# Mutating a minibinder against a DUF2116 Zn-ribbon protein

The target was a DUF2116 family Zn-ribbon domain-containing protein from Sphingobacteriaceae.

Target sequence: MERFCLDCNLPLKGRADQKFCSQHCRNNYNNDHKDPQQDPVKAINKILRKNREILKKLNPDGKTKISKQHLLATGFRFDYFTHLYQNKKGNTYHFCYEYGYLSLENEEYLLVTEYKGLMISL

Starting binder: GFEKELLALIMELIKELEEDPDQPYPLVPIQEFKYEADRAKEKAIKEGMSEKEVEKIYKRLIKKYKKRIEKAMKEILRRQAARQ

In silico complex, binder last:
């Protein structure tokens, strides 16, 4: 009898107790079928990933200025970030992975990126 | 004036890149410079300079210092690659 991956539905090879063709398929299936309260790491990571995607969309070319009101309107969650970076000039950036922001005057933010695939010209 | 302000911003950028070659986020100084340069351009235009004259000065000064900035960036990136 052919057995199929529970996530991608491709045929399985190997041990009879194998349910997934790869770690990726297992992770995706488990992610789709878990209660967020039972896995708070995944719940928080979902918010961080959404924040990251928002920052990426708003700052495709690096160095975008945006108001707090506009950033909040996207659904951005200021209480979720991965890390802080303070440079030698005393500027403190919040990062959601490779996309960050710096608080400016008048409730504005400078959006920055350290995405290495972006070519920033002078 | 604009040219003097822009030169100061370029020299600050060069100093930040050359004096800290092990910094973890070297694209941030470039983006800070561009933001501050944009502010300086806007100020100069508001004070009566034409956009063409502002851009001419900007391109001339960037051309003069571009290789030094690129060299400093390459060294930072080289050191990052060596550390993994």
């Amino acid at each position: 009898m052919e057995r199929f991956c529970l996530d991608c539905n491709l045929p399985l090879k190997g041990r009879a107790d194998q349910k997934f063709c790869s770690q990726h398929c297992r992770n995706n299936y488990n992610n789709d079928h878990k209660d967020p309260q039972q896995d708070p790491v995944k719940a928080i990571n979902k918010i961080l990933r959404k924040n990251r995607e928002i920052l990426k969309k708003l700052n495709p070319d690096g160095k975008t200025k945006i108001s707090k009101q506009h950033l909040l309107a996207t659904g951005f969650r200021f209480d979720y970030f991965t890390h802080l970076y303070q440079n030698k000039k005393g500027n403190t950036y919040h990062f959601c992975y490779e996309y960050g922001y710096l608080s400016l005057e008048n409730e504005e933010y400078l959006l920055v990126t350290e995405y290495k695939g972006l070519m920033i010209s002078l | 004036g604009f040219e003097k302000e822009l030169l100061a911003l370029i020299m600050e950028l060069i100093k930040e890149l050359e004096e800290d070659p092990d910094q973890p986020y070297p694209l941030v100084p470039i983006q800070e410079f561009k933001y501050e340069a944009d502010r300086a351009k806007e100020k100069a235009i508001k004070e009566g300079m034409s956009e063409k004259e502002v851009e001419k000065i900007y391109k001339r000064l960037i051309k003069k210092y571009k290789k030094r900035i690129e060299k400093a960036m390459k060294e930072i990136l080289r050191r990052q690659a060596a550390r993994q």

All structures and binding outcomes here were predicted computationally, and none was measured.

## Mutant 1: D20E, L27V, Y35Q

For D20E, L27V and Y35Q, predicted binding was far lower than for the template, meaning the best design so far, here the starting binder. In its loop, D20 had formed a salt bridge with target K88. On helix 2, L27 had rested against target E114 and I120, and Y35 against target K65, L104 and L110. Losing nonpolar surface may have hurt, but the mutant could not be placed reliably and was discarded.

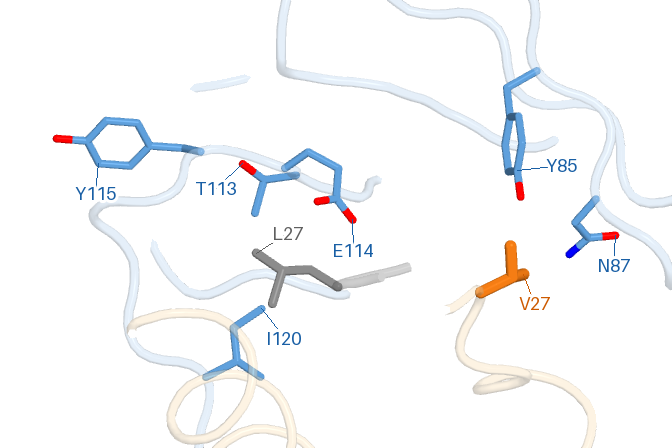
L27V overlaid on the template's pose, with the old side chain gray, the new one orange and target residues, including E114 and I120, blue. Only one of the repeated predictions is pictured each time, with dashes for its possible hydrogen bonds; the text goes by what most predictions agree on, which may be fewer bonds.

## Mutant 2: P26Y, E32L, K34T

Against the template, P26Y, E32L and K34T were predicted to bind far worse. Binder E32 had hydrogen-bonded to target N87, N91 and Y93 and paired with K89, which a leucine side chain cannot do. Binder K34 had bonded to the backbone of target S121, while P26 had only grazed target E114. Lost polar contacts were a plausible cause, though no trustworthy pose emerged. The template stayed.

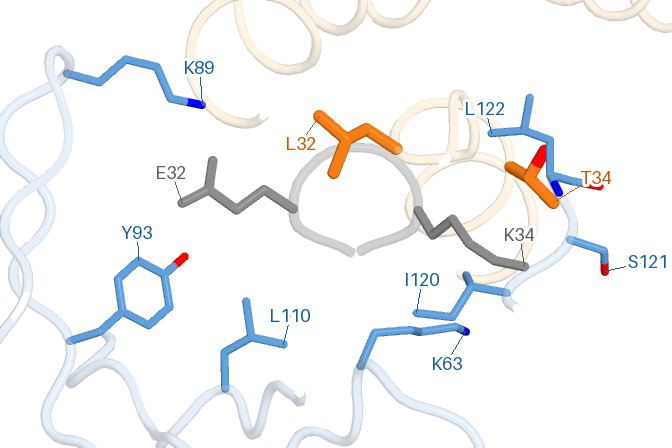
E32L and K34T overlaid on the template's pose near target K63, K89, Y93 and S121.

## Mutant 3: E12A, P24A

The predicted outcome of E12A and P24A was a large loss of binding, and neither was kept. Binder E12, on helix 1, had scarcely reached target K89, and loop residue P24 had leaned on target Y85. The mutant's placement was uncertain, and these modest contacts did not explain so large a drop.

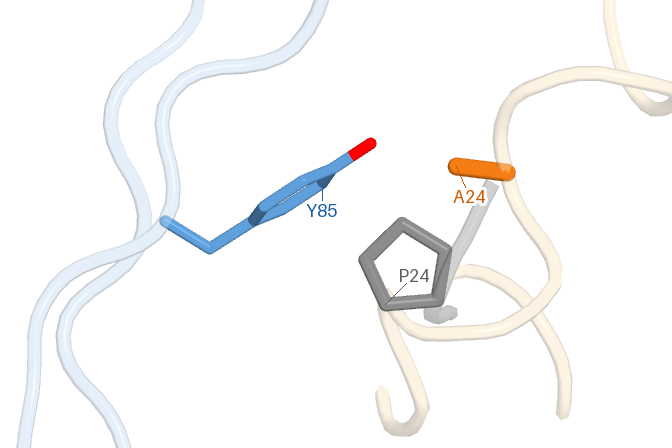
P24A overlaid on the template's pose beside target Y85.

## Mutant 4: Y25K, P26R, K34H

As for Y25K, P26R and K34H, the binder ended up with far weaker predicted binding. Its loop residue Y25 had hydrogen-bonded to target H83 and lain against Y85 and E114, and its K34 had met target K63 and S121. Replacing proline at the start of helix 2 could also have loosened the backbone. Without a dependable pose the cause remained open, and the mutant was dropped.

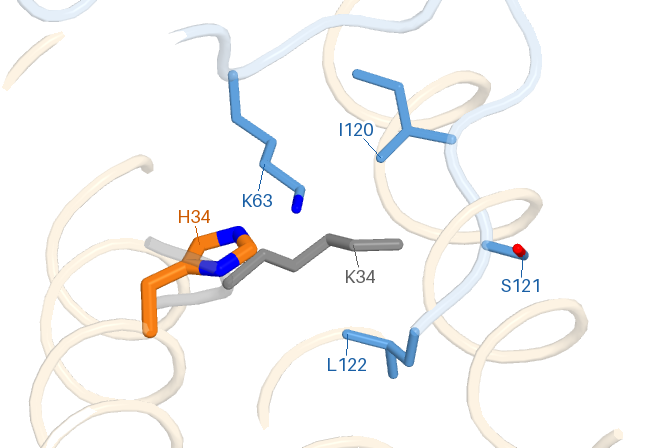
K34H overlaid on the template's pose near target K63, I120, S121 and L122.

## Mutant 5: P24E, L27K

For P24E and L27K, predicted binding was higher. Binder K27 kept leucine's backbone hydrogen bond to target E114 and its packing against E114 and I120, and added hydrogen bonds to the backbone of target Y115, K116 and L118. Lysine suits such a site because its carbon chain can pack while its amine reaches a loop's carbonyls. That probably outweighed the loss of target Y85 contact at binder position 24, although the mutations were not tested separately. This mutant became the template.

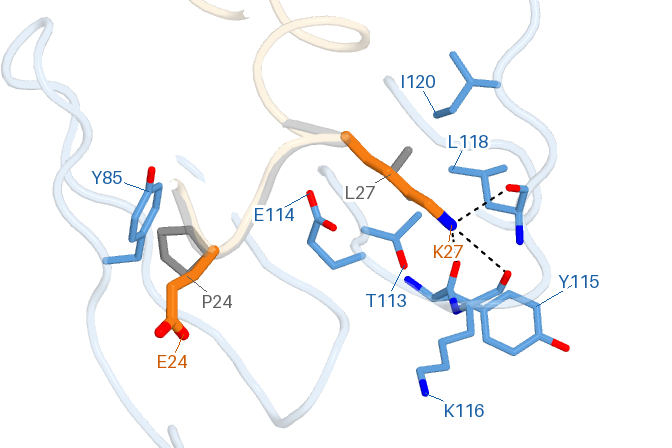
L27K and P24E with target Y85, E114, Y115, K116, L118 and I120.

## Mutant 6: E24P, P29A, K34N

Compared with the new template, E24P, P29A and K34N gave better predicted binding. The restored binder P24 again sat against target Y85. On helix 2, the shorter N34 preserved the hydrogen bond to the backbone of target S121 but left target K63, and position 29 had no lasting target contact before or after. The recovered loop packing may have helped, as may alanine's greater preference for helices. This mutant, still carrying K27, became the template.

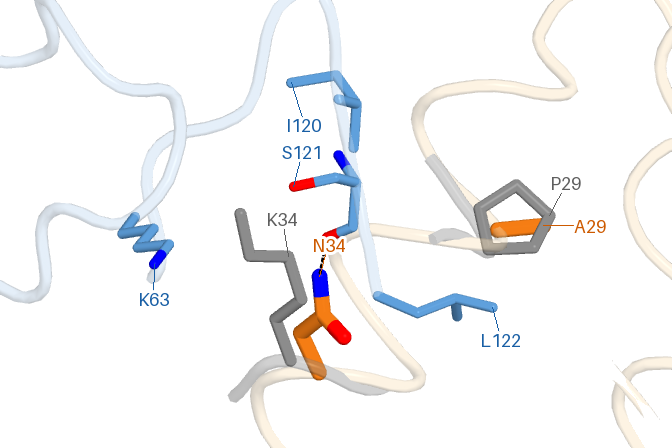
K34N and P29A with target K63, I120, S121 and L122.

## Mutant 7: M11L, Y25K, K71R

The computed outcome of M11L, Y25K and K71R was no real change in binding, so the template stayed. Binder positions 11 and 71, on helices 1 and 3, made no consistent target contact. Binder K25 reproduced tyrosine's hydrogen bond to target H83 and its packing against Y85, F95 and E114, suggesting that an aromatic ring was not essential here.

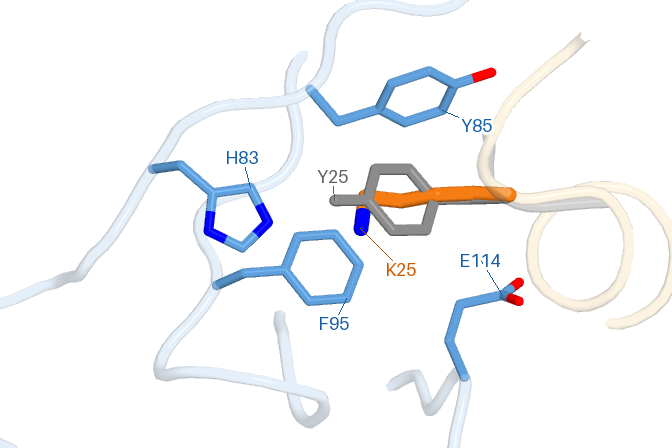
Y25K beside target H83, Y85, F95 and E114.

## Mutant 8: Y25K, E51K, K71R

With Y25K, E51K and K71R, the binder was expected to bind about as well as before. Its K25 again matched tyrosine's contacts, while positions 51 and 71 on helix 3 stayed out of the interface. That probably explained why even a charge reversal at 51 was tolerated. None was carried forward.

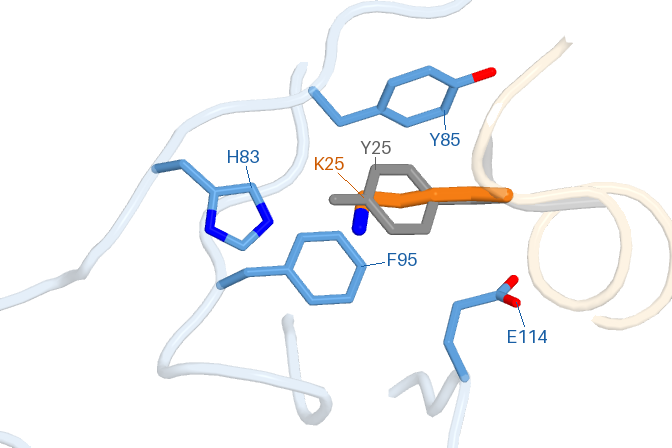
Y25K among target H83, Y85, F95 and E114.

## Mutant 9: Q23K, E32K, Y58A

For Q23K, E32K and Y58A, modelled binding was lower, and the template was retained. Binder K32 merely rested against target N91 and L102, forfeiting glutamate's hydrogen bonds and its salt bridge to target K89. Binder K27 also lost its bonds to target Y115 and L118, and A58 gave up a faint contact with target L122. A new hydrogen bond from binder K23 to target Y85 apparently could not compensate.

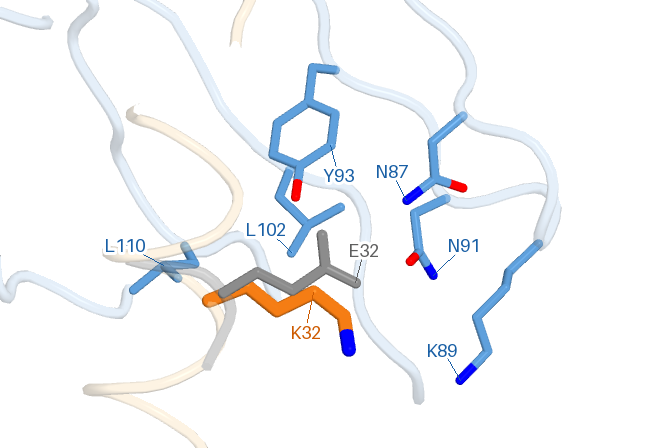
E32K near target N87, K89, N91, Y93 and L102.

## Mutant 10: E16V, Y25D, V28L

Relative to the template, E16V, Y25D and V28L were predicted to bind worse and were not kept. Binder V16 settled against target K89, but the short, acidic D25 lost target H83, Y85 and F95. On helix 2, the larger L28 touched target Y85, Y93, F95 and V112, yet both it and binder K27 lost their backbone hydrogen bonds to target E114. Extra bulk may have bought packing at the expense of a close backbone approach.

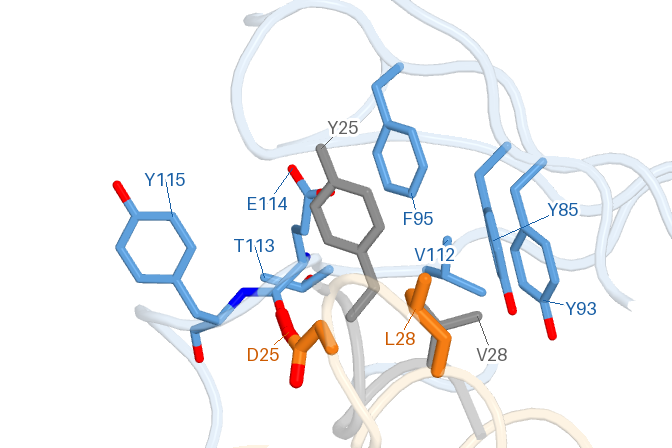
V28L and Y25D with target Y85, Y93, F95, V112 and E114.

## Mutant 11: E16R, Y25H

The predicted outcome of E16R and Y25H was a large loss of binding. Binder R16, on helix 1, brought a positive charge close to target K89. Binder H25 kept the packing of tyrosine but hydrogen-bonded to target E114 instead of H83. Repulsion, the switched bond or both could have been responsible, despite a new salt bridge from binder E36 to target K89. The template stood.

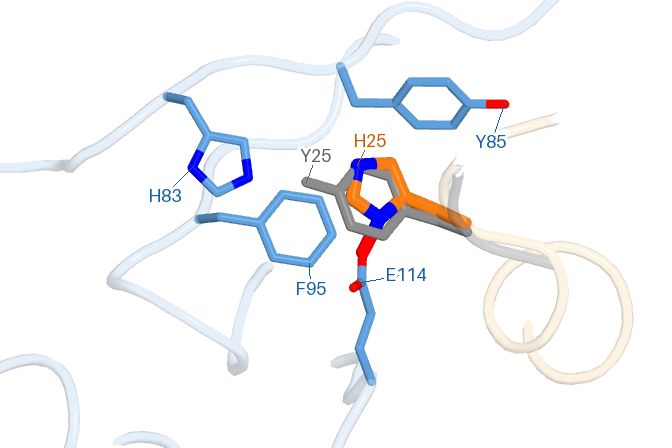
Y25H beside target H83, Y85, F95 and E114.

## Mutant 12: Y25R, E32A

As for Y25R and E32A, the binder ended up binding worse in the prediction and was set aside. Its R25 retained tyrosine's contacts, as lysine had. Suspicion therefore fell on binder A32, whose methyl group could not bond to target N87, K89, N91 or Y93. Binder K27 also lost hydrogen bonds to target E114 and L118, so the damage may have spread.

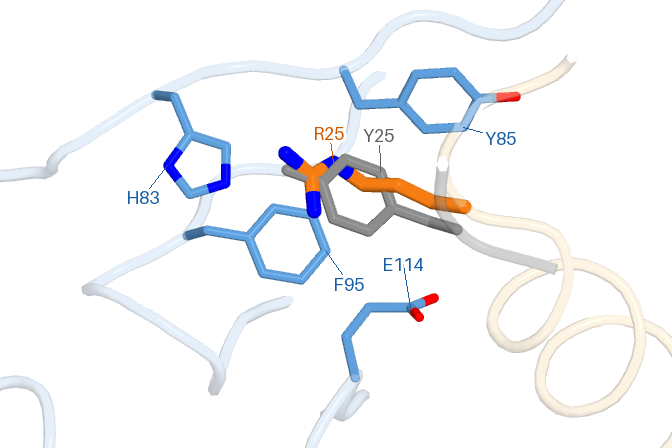
Y25R beside target H83, Y85, F95 and E114.

## Mutant 13: E32R, F33M, I62V

For E32R, F33M and I62V, predicted binding held steady, leaving the template in place. Binder R32 sat near the like-charged target K89, but it kept a hydrogen bond to target Y93 and lay against L102. Lysine and alanine had both lost that bond, hinting that it mattered more than negative charge alone. Binder M33 and V62 remained nonpolar and still touched target L122, which gained binder L13 as a neighbor while losing I30 and I69.

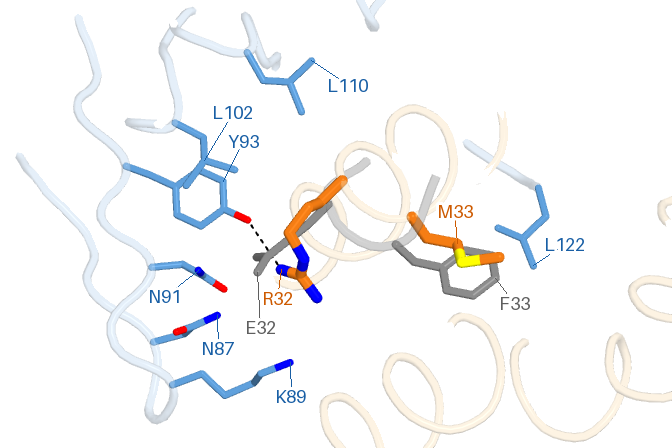
E32R and F33M with target K89, Y93, L102 and L122.

## Mutant 14: K27E, Q31T

Set against the template, K27E and Q31T gave far worse predicted binding and were rejected. Binder E27 only leaned on target K116, losing the bonds to target E114, Y115 and L118. This fitted a carboxylate's inability to donate hydrogen bonds to backbone carbonyls. The shorter binder T31 touched target L110 and V112 but no longer bonded to the backbone of T113, and binder V28 lost target E114. Either mutation could have driven the decline.

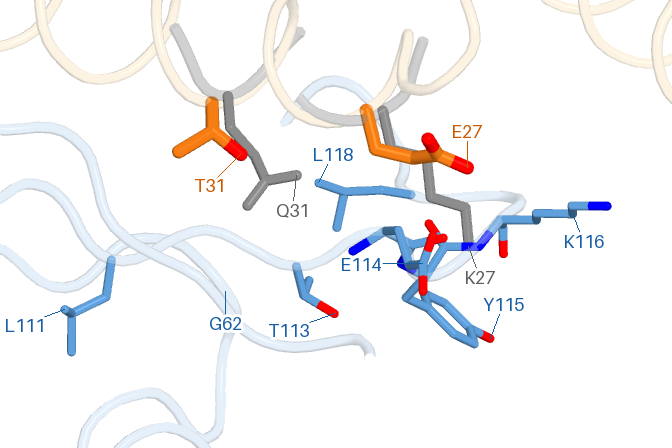
Q31T and K27E with target T113, E114, Y115, K116 and L118.

## Mutant 15: V28I, Q31E, N34L

The modelled outcome of V28I, Q31E and N34L was a large loss of binding, so the template remained. The binder shifted on the target. Its I28 lost the backbone hydrogen bond to target E114, as leucine had, and its nonpolar L34 traded the bond to target S121 for packing against K63 and L122. Binder E31 still bonded to target T113 but left I120. Added bulk and lost hydrogen bonds may together have unseated helix 2.

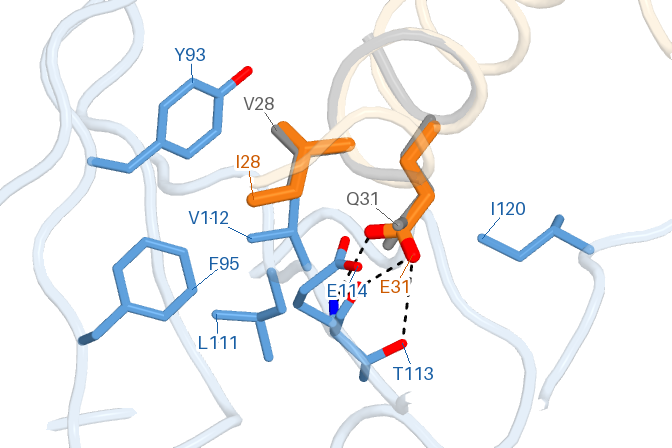
Q31E and V28I with target Y93, F95, V112, T113 and E114.

## Mutant 16: Y25N, E32L, Y58W

With Y25N, E32L and Y58W, the binder was expected to bind far worse. Its small N25 reached only target E114, its L32 exchanged a polar network for contact with target L102, and its W58 just brushed target L122, as tyrosine had. Binder K27 and V28 also lost their backbone bonds to target E114. The losses probably added up, and the mutant was discarded.

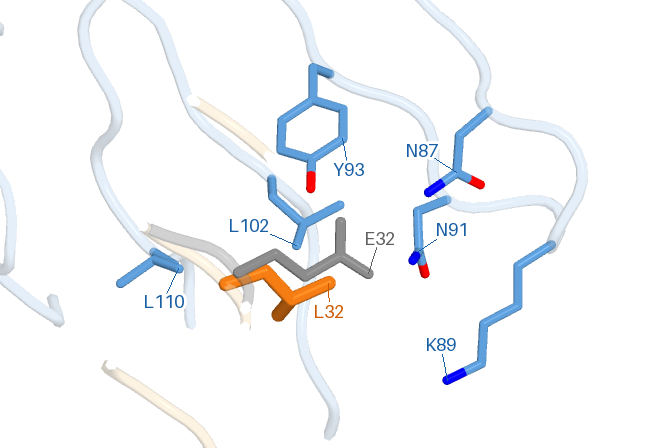
E32L near target N87, K89, N91, Y93 and L102.

## What this target wants from a binder

The best design was mutant 6, which differed from the start by L27K, P29A and K34N and was predicted to bind better.

Final binder: GFEKELLALIMELIKELEEDPDQPYPKVAIQEFNYEADRAKEKAIKEGMSEKEVEKIYKRLIKKYKKRIEKAMKEILRRQAARQ

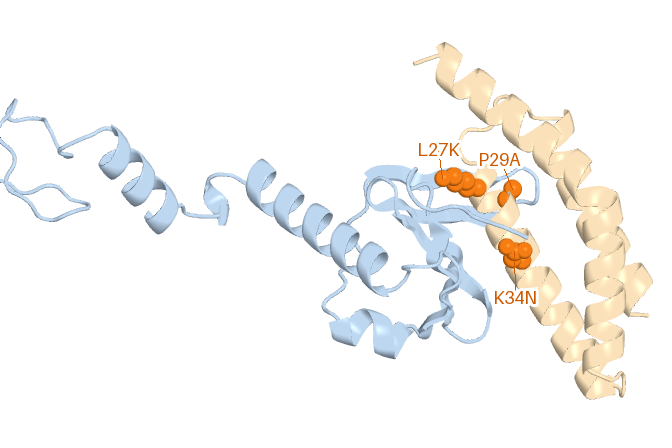
The final complex, with the target pale blue, the binder pale orange and side chains that differ from the start as orange spheres.

The predictions favored a binder whose helix 2 combined packing with hydrogen bonds to the target's backbone. That meant lysine at 27 for the target loop around Y115 and L118, glutamine at 31 for target T113, and asparagine at 34 for target S121. A compact valine at 28 fitted against target Y93, V112 and E114. Position 32 favored a side chain that bonded to target Y93, with glutamate making the fullest network and arginine tolerated in one combination.

In the binder's loop, the predictions favored proline at 24 and, at 25, tyrosine or lysine able to pack and bond to target H83. Nonpolar binder residues at 30, 33, 62 and 69 surrounded target L122, and binder Y35 covered target L104 and L110.

The predictions argued against short side chains at binder positions 25 and 31, acid at 27, extra bulk at 28, nonpolar residues at 32 or 34, and arginine at 16. Because every mutant combined mutations, each of these preferences remained an inference.